Mutating a nanobody against a mixed aromatic and charged surface on ybiA

This site posed a problem of mixed chemistry. Its helices and loops placed tryptophan, tyrosine and leucine beside acidic and basic side chains, so a binder had to cover greasy surface while leaving nearby charges with either a partner or access to water. The target was annotated as swarming motility protein ybiA from Trifolium, possibly just one domain of it, and the binder was a nanobody (VHH). All structures and outcomes here were computed by prediction, and none was checked experimentally.

Target sequence: MDELSPANPSEMVIPKFDGEIDAYWWVLCTEKYFKHWRTPDTYKMIVAGFAMKGPALTWWLHWYPRHQWVNWDAFAAIFLWKFKPEW

Starting nanobody: QVQLVESGGGLVQAGGSLRLSCAASGFISEDSISRWYRQAPGKEREWVAAIIGFNGRTYYADSVKGRFTISRDNAKNTVYLQMNSLKPEDTAVYYCNVVEYLGQYRKNNYWGQGTQVTVSA

The two are predicted to dock like this:
Amino acid sequence: MDELSPANPSEMVIPKFDGEIDAYWWVLCTEKYFKHWRTPDTYKMIVAGFAMKGPALTWWLHWYPRHQWVNWDAFAAIFLWKFKPEW
Amino acid sequence: QVQLVESGGGLVQAGGSLRLSCAASGFISEDSISRWYRQAPGKEREWVAAIIGFNGRTYYADSVKGRFTISRDNAKNTVYLQMNSLKPEDTAVYYCNVVEYLGQYRKNNYWGQGTQVTVSA
């Protein structure tokens, strides 16, 4: 049974995204998670979908079925455009 | 307290190139996003490019894709904007911005004073 190494909380889990938290923060945390767990590219969008809640989940449920070919890199660009980055 | 100082602006002919630099006065962690904005006279400030400190991923406004490249040199604590194939429409004051994340609710937001880029026909 493997024991997980101590890690920064932002590297162990992805925060839920509700449309109100900083979208750049969410992307930063999510990419750290992918690096830490060596998430395969084919699972990245599945993981992203499970992080959505509230209004962001509503958006995801309408958006994702129409964009199933989109990989994580393209998604991150679309996501940052869609949500209000802090200036 | 970190300060950002832009440099590298100037006058250049259409089709030319410039490289802008944004030097930080202190350490900026990899938990940061660096951005370039520009503002032409009488227009609203617009986003140009971003680079995520942790992984180096870059993002560009459609108007500059394929012509501009954002990069970061961690050893020099400096962010660059390489601008190629410049057009008169690129004339603006260019501003550097860095947001450093300390946690979900804590961040430092730094802005430079800007550097003028003028592209003559």
């Amino acid at each position: 049974m493997d024991e997980l190494s101590p890690a920064n909380p932002s590297e162990m889990v992805i925060p839920k995204f509700d449309g109100e938290i900083d979208a750049y923060w969410w992307v930063l945390c999510t990419e750290k998670y992918f690096k830490h767990w060596r998430t395969p590219d084919t699972y990245k969008m599945i993981v992203a979908g499970f992080a959505m809640k509230g209004p962001a989940l509503t958006w995801w449920l309408h958006w994702y079925p129409r964009h199933q070919w989109v990989n994580w890199d393209a998604f991150a660009a679309i996501f940052l455009w869609k949500f209000k980055p802090e200036w | 307290q970190v300060q950002l100082v832009e440099s590298g602006g100037g006058l250049v002919q259409a089709g030319g190139s410039l490289r802008l630099s944004c030097a930080a006065s202190g350490f900026i962690s990899e938990d940061s996003i660096s951005r370039w904005y520009r503002q032409a006279p009488g227009k609203e400030r617009e986003w140009v490019a971003a680079i995520i400190g942790f992984n180096g991923r870059t993002y560009y406004a459609d108007s500059v894709k394929g012509r501009f490249t954002i990069s970061r040199d961690n050893a020099k604590n400096t962010v660059y904007l390489q601008m190629n194939s410049l057009k008169p429409e690129d004339t603006a004051v260019y501003y550097c911005n860095v947001v450093e994340y300390l946690g979900q609710y804590r961040k430092n937001n730094y802005w430079g004073q800007g550097t003028q880029v003028t592209v003559s026909a």

Numbering runs sequentially along each chain, without an antibody numbering scheme. In the starting model, CDR1 met the target's Tyr24 and Lys32, CDR2 lay along the helices bearing its Glu31 and Asp73, and CDR3 reached its Asp22 and Trp25. Framework aromatics touched the target's Trp81 and Trp87. Each variant was made from the running best and compared with it, and all mutations were in the nanobody.

Tyr59→Ser, in CDR2, left the prediction about level. The tyrosine had covered the target's Ala76, Ala77 and Leu80, whereas serine only grazed target Tyr24. The pose shifted, bringing binder Ile52 against target Leu28 and breaking the salt bridge from binder Lys107 to target Glu86. Gains and losses may have cancelled, and the starting design remained the running best.

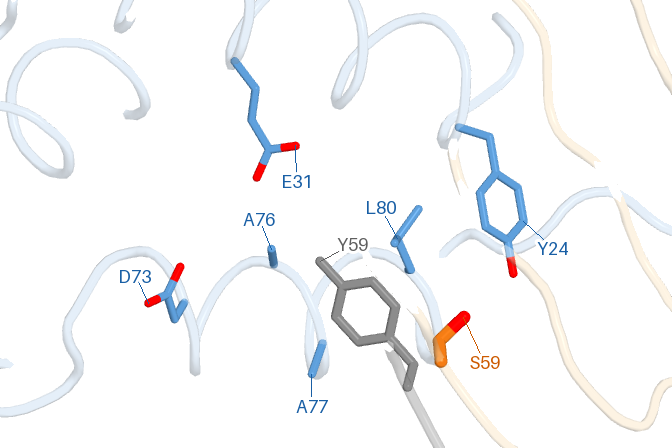
Tyr59→Ser near target Tyr24, Ala76, Ala77 and Leu80, with the old side chain in gray, the new one in orange and target residues in blue. In every panel, a dashed line is a polar contact in that particular model; the text follows the consensus of the predictions, so the two can differ.

Asn55→Asp in CDR2, together with Tyr101→Val in CDR3, ranked far worse. Asn55 had hydrogen-bonded to target Glu31, while Tyr101 had hydrogen-bonded to target Asp22 and rested against Tyr24, Trp25 and Leu28. The variant could not be placed reliably. Aspartate might have been repelled by the glutamate, and valine lacked both the ring and the hydroxyl, but the two effects could not be separated.

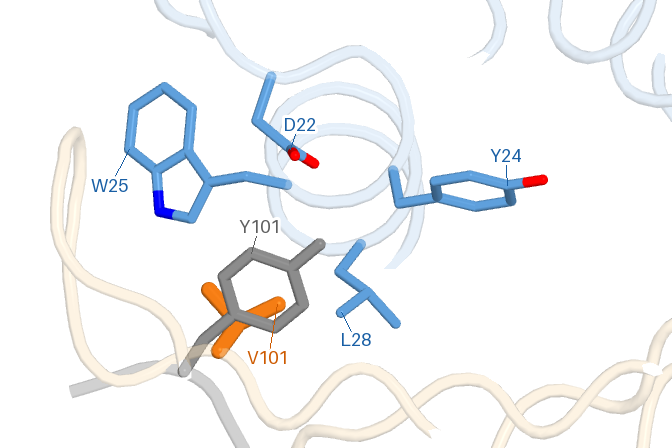
Tyr101→Val with target Asp22, Tyr24, Trp25 and Leu28.

With Gly103→Arg in CDR3, predicted affinity fell. Glycine had just brushed target Trp25, and the arginine variant had no dependable pose. A long side chain may have crowded the loop, or the backbone may have needed glycine's flexibility.

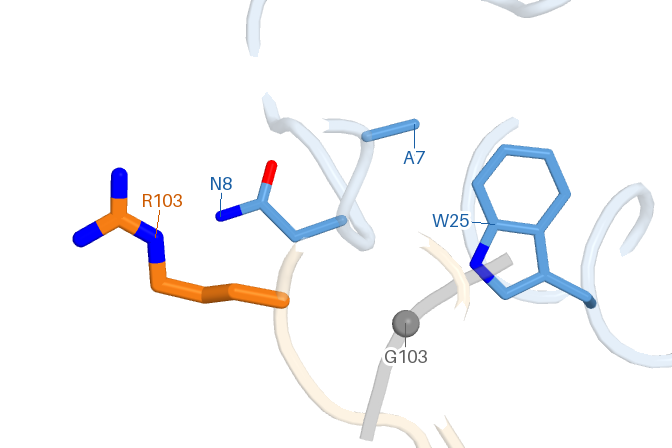
Gly103→Arg with target Ala7, Asn8 and Trp25.

Ile33→Val, in CDR1, improved the modelled interface. Both residues lay against target Tyr24, but with valine, binder Ala50 reached that ring too. Trimming one carbon plausibly let the tyrosine settle closer. Binder Arg57 also lost its proximity to the like-charged target Lys44, although the Tyr101 contact with target Leu28 and the Lys107 bridge to target Glu86 disappeared. This variant became the running best.

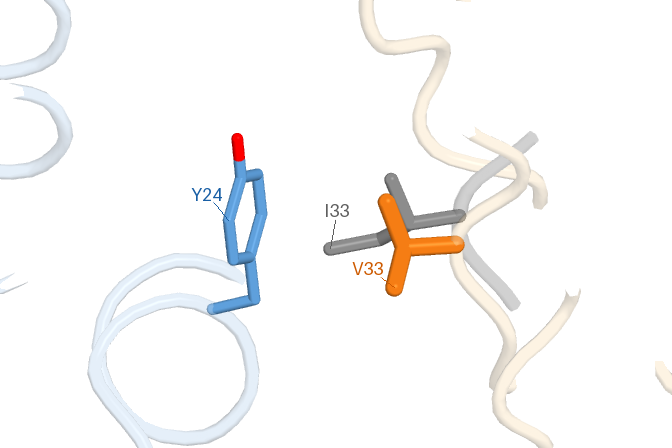
Ile33→Val beside target Tyr24.

Phe54→His in CDR2, combined with Gly103→Asp, came out far behind in the prediction. Phenylalanine had lain against the target's Lys32 and Lys35, whose long carbon stems can make good partners for a nonpolar ring. Histidine sat against target Leu28 and Glu31 instead, and Asp103 made only glancing contact with target Glu3 and Trp25. Either leaving the lysines or bringing two acids together could have been costly.

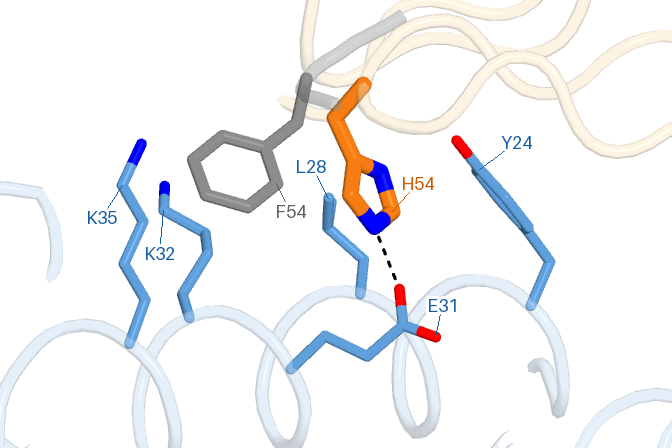
Phe54→His with target Tyr24, Leu28, Glu31, Lys32 and Lys35.

Gly103→Trp was predicted to impair binding severely. The new indole leaned on target Asn8, while binder Gln104 lost its contact with target Trp25 and binder Tyr105 took its place. That exchange suggested a rearranged CDR3 and, as with arginine, a loop that accommodated a side chain here poorly.

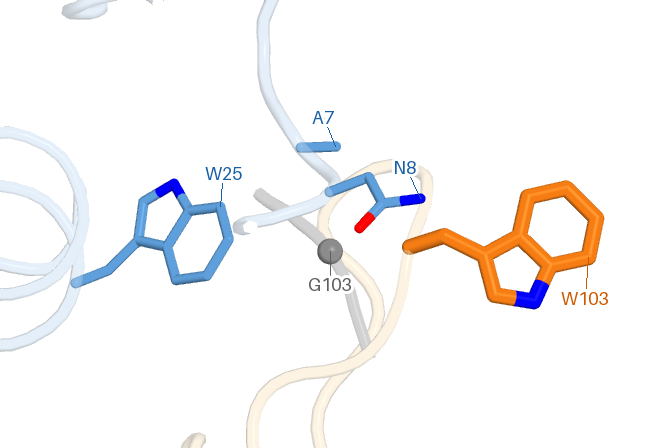
Gly103→Trp with target Ala7, Asn8 and Trp25.

The CDR2 pair Ala50→Gly and Phe54→Tyr ranked worse. Tyrosine kept the contacts with target Lys32 and Lys35, but glycine retained little of alanine's contact with target Tyr24. The missing methyl was the visible loss, though a penalty from the added hydroxyl could not be excluded.

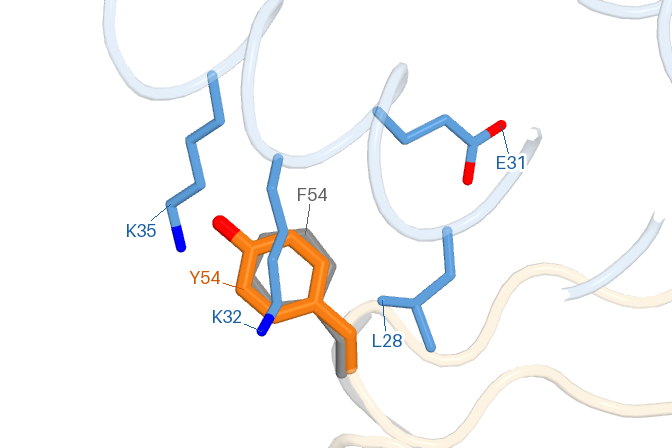
Phe54→Tyr with target Leu28, Glu31, Lys32 and Lys35.

When Arg57→Leu and Tyr59→His were made together in CDR2, the modelled interface deteriorated sharply. Arginine's salt bridges to target Glu31 and Asp73 gave way to a leucine contact with Ala76. Tyr59, which in the running best also hydrogen-bonded to target Glu31, left the Ala76, Ala77 and Leu80 patch and as histidine touched Trp81. Binder Arg35 lost target Tyr24 as well. Stripping polar partners from the acids may have hurt, but neither mutation was isolated.

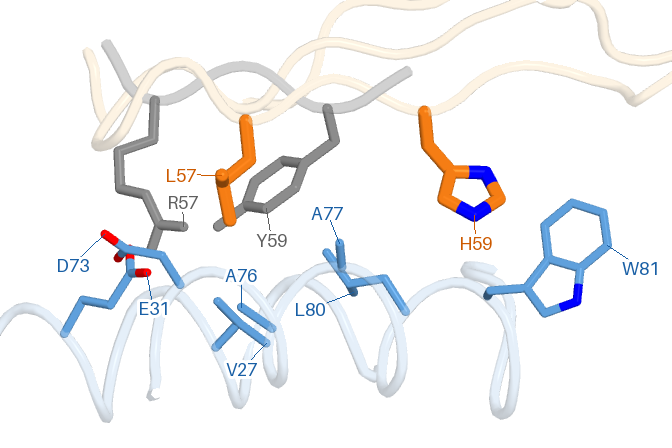
Arg57→Leu and Tyr59→His with target Val27, Glu31, Asp73, Ala76, Leu80 and Trp81.

Tyr59→Ser, now on the Val33 background, came out ahead in the prediction. Serine gave up the tyrosine's nonpolar contacts and its bond to target Glu31, but hydrogen-bonded to target Tyr24, and binder Arg57 gained contact with target Ala76. The same mutation had been neutral alongside Ile33, so the altered fit around Tyr24 probably made the difference. Ser59 joined Val33 in the running best.

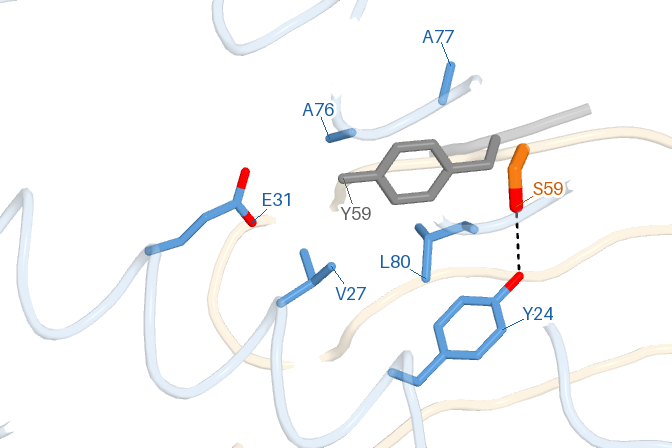
Tyr59→Ser with target Tyr24, Val27, Glu31, Ala76, Ala77 and Leu80.

Predicted affinity dropped with Phe54→Lys. The ring had covered target Glu31, Lys32 and Lys35, whereas lysine found no lasting partner, and binder Asn55 lost its hydrogen bond to Glu31. A flexible, positively charged chain was presumably a poor substitute for a flat nonpolar face next to the target's lysines.

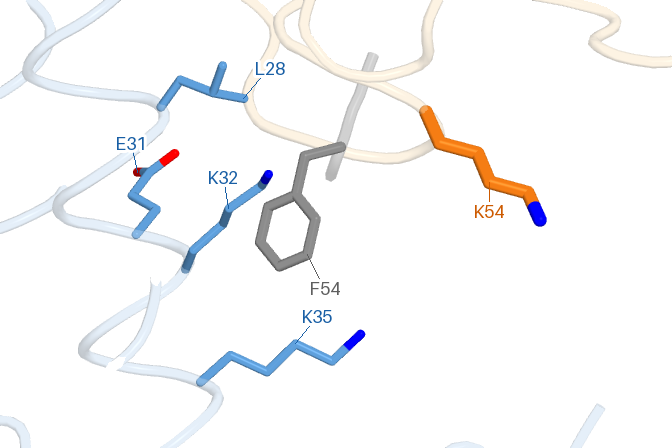
Phe54→Lys with target Leu28, Glu31, Lys32 and Lys35.

Tyr101→Lys ranked much worse. Tyrosine had hydrogen-bonded to target Asp22 and lain against Trp25. Lysine did not pair with that aspartate, and sat against target Ser10, Trp25 and Cys29 in a shifted pose. Binder Arg35 took over the salt bridge to Asp22 from binder Lys107, and Gln104 left target Trp25. The tyrosine appeared to have been holding CDR3 in register.

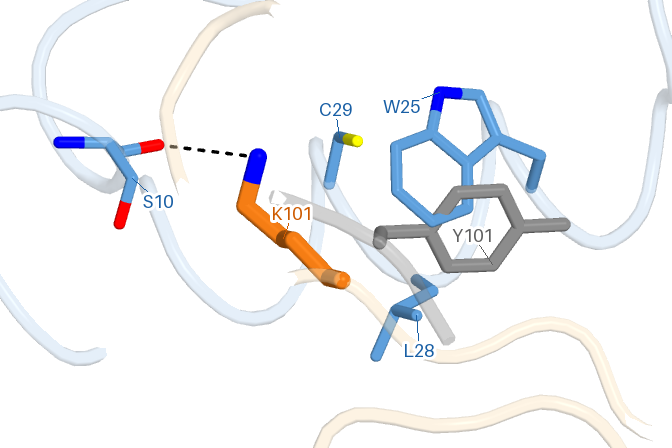
Tyr101→Lys with target Ser10, Trp25, Leu28 and Cys29, with the old binder superimposed on the new pose.

Tyr101→Asn also caused a steep fall in predicted affinity. No trustworthy arrangement emerged to replace the tyrosine's contacts with target Asp22 and Trp25. Asparagine could donate a hydrogen bond in principle, but probably lacked the reach and the broad ring needed to engage both residues.

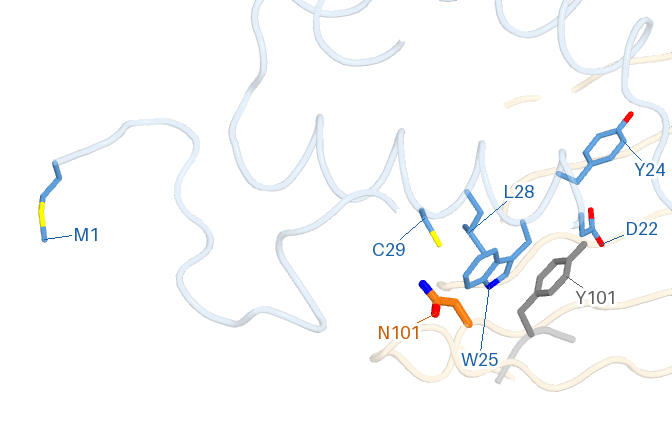
Tyr101→Asn with target Met1, Asp22, Tyr24, Trp25, Leu28 and Cys29.

Gly53→Thr with Asn55→Gly, both in CDR2, was predicted to improve binding. Neither new residue touched the target consistently, and the hydrogen bonds from Asn55 to target Glu31 and from Ser59 to target Tyr24 were lost. The gains lay elsewhere: binder Glu30 formed a salt bridge with target Lys32, framework Tyr37 hydrogen-bonded to the backbone of target Glu86, and binder Ile52 met target Val27. A change in loop shape may have reseated the nanobody, though neither mutation could be credited alone. Both were carried into the running best.

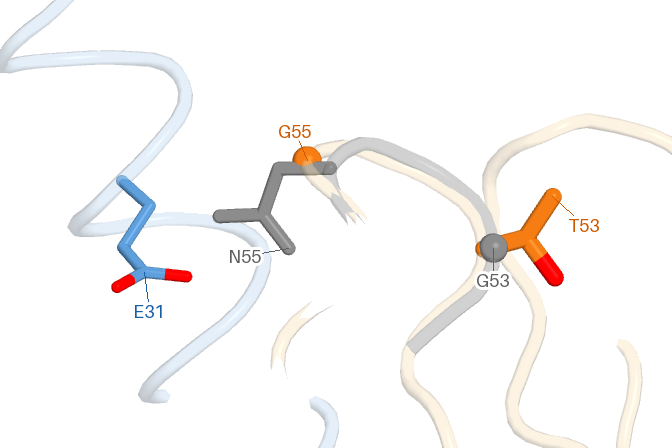
Gly53→Thr and Asn55→Gly with target Glu31.

The modelled interface deteriorated with Phe54→Ile. Isoleucine kept the contact with target Lys32 but lost Lys35. Although Ser59 regained its bond to target Tyr24, the new Glu30 and Tyr37 interactions vanished, as did the Arg35 contact with Tyr24. Being hydrophobic was apparently insufficient without the ring's span.

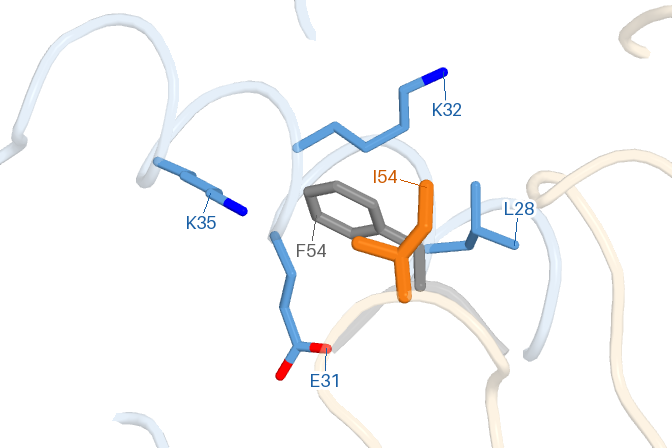
Phe54→Ile with target Leu28, Glu31, Lys32 and Lys35.

Arg57→Lys made no appreciable difference to the ranking. Lysine preserved the salt bridges to target Glu31 and Asp73 and the contact with Ala76, but lost arginine's hydrogen bond to the Asp73 backbone. Either long cation seemed to suit this acidic spot, and the running best kept arginine.

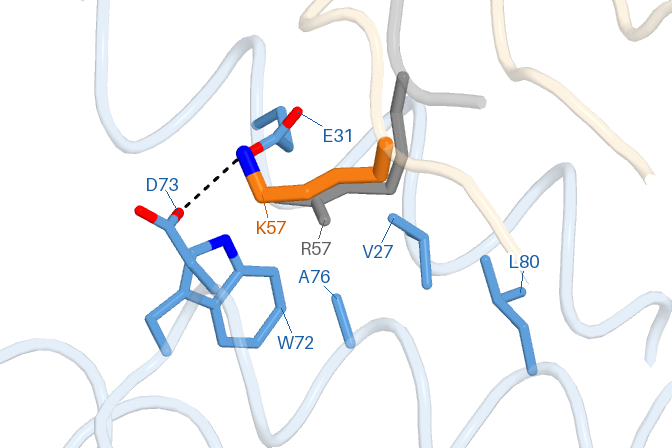
Arg57→Lys with target Val27, Glu31, Asp73 and Ala76.

Glu30→Asp in CDR1, paired with Arg57→Ser, left predicted affinity roughly unchanged. The shorter aspartate lost the bridge to target Lys32, and serine replaced arginine's bridges with a hydrogen bond to target Glu31. Meanwhile, binder Arg35 and Tyr37 hydrogen-bonded to the backbone of target Trp87, which may have compensated. Those salt bridges were therefore not indispensable in the model, but the variant was not kept.

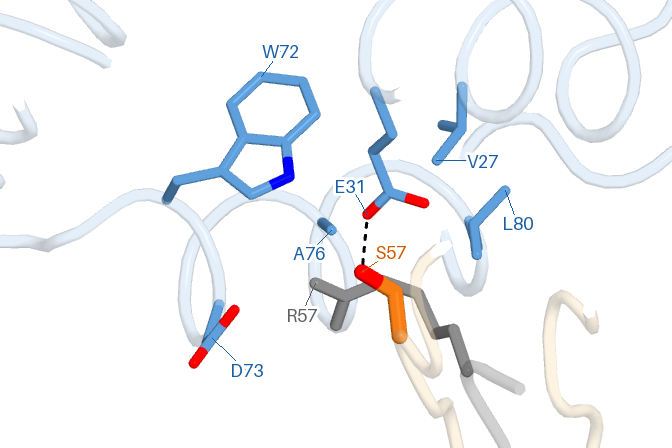
Arg57→Ser with target Val27, Glu31, Asp73 and Ala76.

Tyr101→Pro came out well behind in the prediction, by a large margin. The binding position became uncertain once the tyrosine's contacts with target Asp22 and Trp25 were removed. Proline offered neither a hydrogen bond donor nor an aromatic face, and may also have distorted the loop.

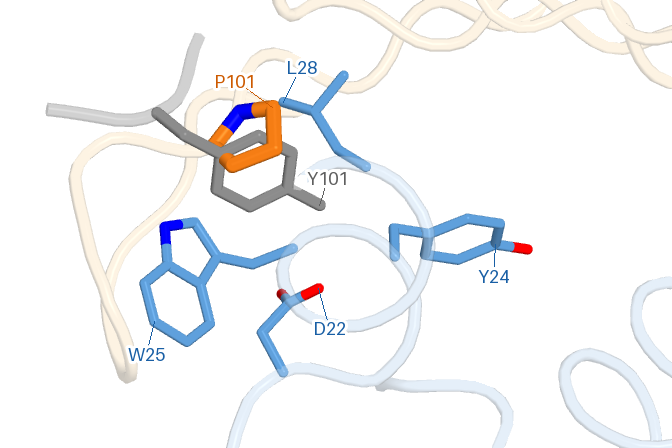
Tyr101→Pro with target Asp22, Tyr24, Trp25 and Leu28.

Arg35→Gln in CDR1, together with Tyr101→Ser, was predicted to impair binding greatly. Arg35 had rested on target Tyr24 and Tyr101 on target Asp22 and Trp25, and the variant had no convincing placement. Given the single mutations at 101, losing the tyrosine could have been enough, so the role of Arg35 stayed unresolved.

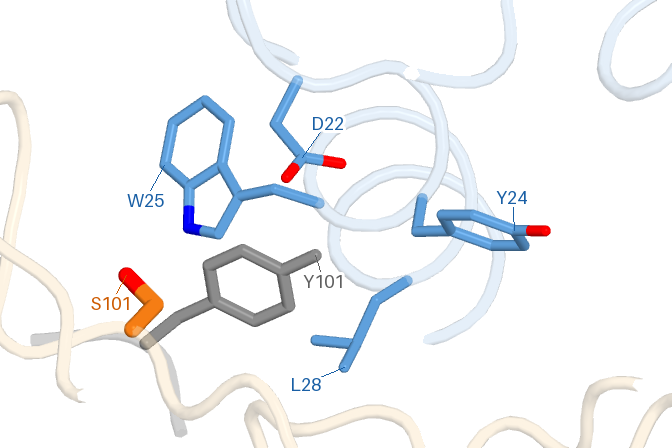
Tyr101→Ser with target Asp22, Tyr24, Trp25 and Leu28, with the variant superimposed on the earlier design's pose.

The best design overall carried Ile33→Val, Gly53→Thr, Asn55→Gly and Tyr59→Ser. It ranked far better than the start, and its interface was predicted with confidence.

Final nanobody: QVQLVESGGGLVQAGGSLRLSCAASGFISEDSVSRWYRQAPGKEREWVAAIITFGGRTSYADSVKGRFTISRDNAKNTVYLQMNSLKPEDTAVYYCNVVEYLGQYRKNNYWGQGTQVTVSA

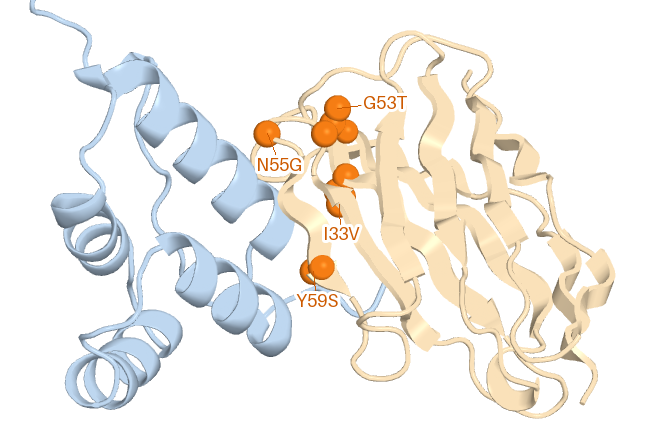
The whole final complex, with the target in pale blue, the binder in pale orange and side chains that differ from the start as orange spheres.

For this target, the predictions favored an aromatic residue at each of two binder positions: Tyr101, bonding to target Asp22 while covering Trp25, and Phe54, spanning target Lys32 and Lys35. Every variant replacing either fell behind, although no other aromatic was tried at 101 and the rings tried at 54 came with a second mutation. Around target Tyr24 they favored compact nonpolar residues, with Val33 and Ala50 alongside Ile52 and Arg35, plus a small Ser59 once Val33 was present. The Thr53 and Gly55 pair helped without direct contact. Glycine was preferred at 103, where its backbone hydrogen-bonded to target Trp25 in the final model.

Charge pairs surrounded these contacts, with binder Glu30 and Asp31 at target Lys32, Arg57 at target Glu31 and Asp73, and Lys107 at target Asp22, while framework Tyr37, Arg45 and Trp111 held target Trp87. Position 57 tolerated lysine, or serine in a double mutant, but the variant with leucine there fared badly. Above all, the predictions argued against trading either aromatic for a nonaromatic side chain or adding bulk at 103.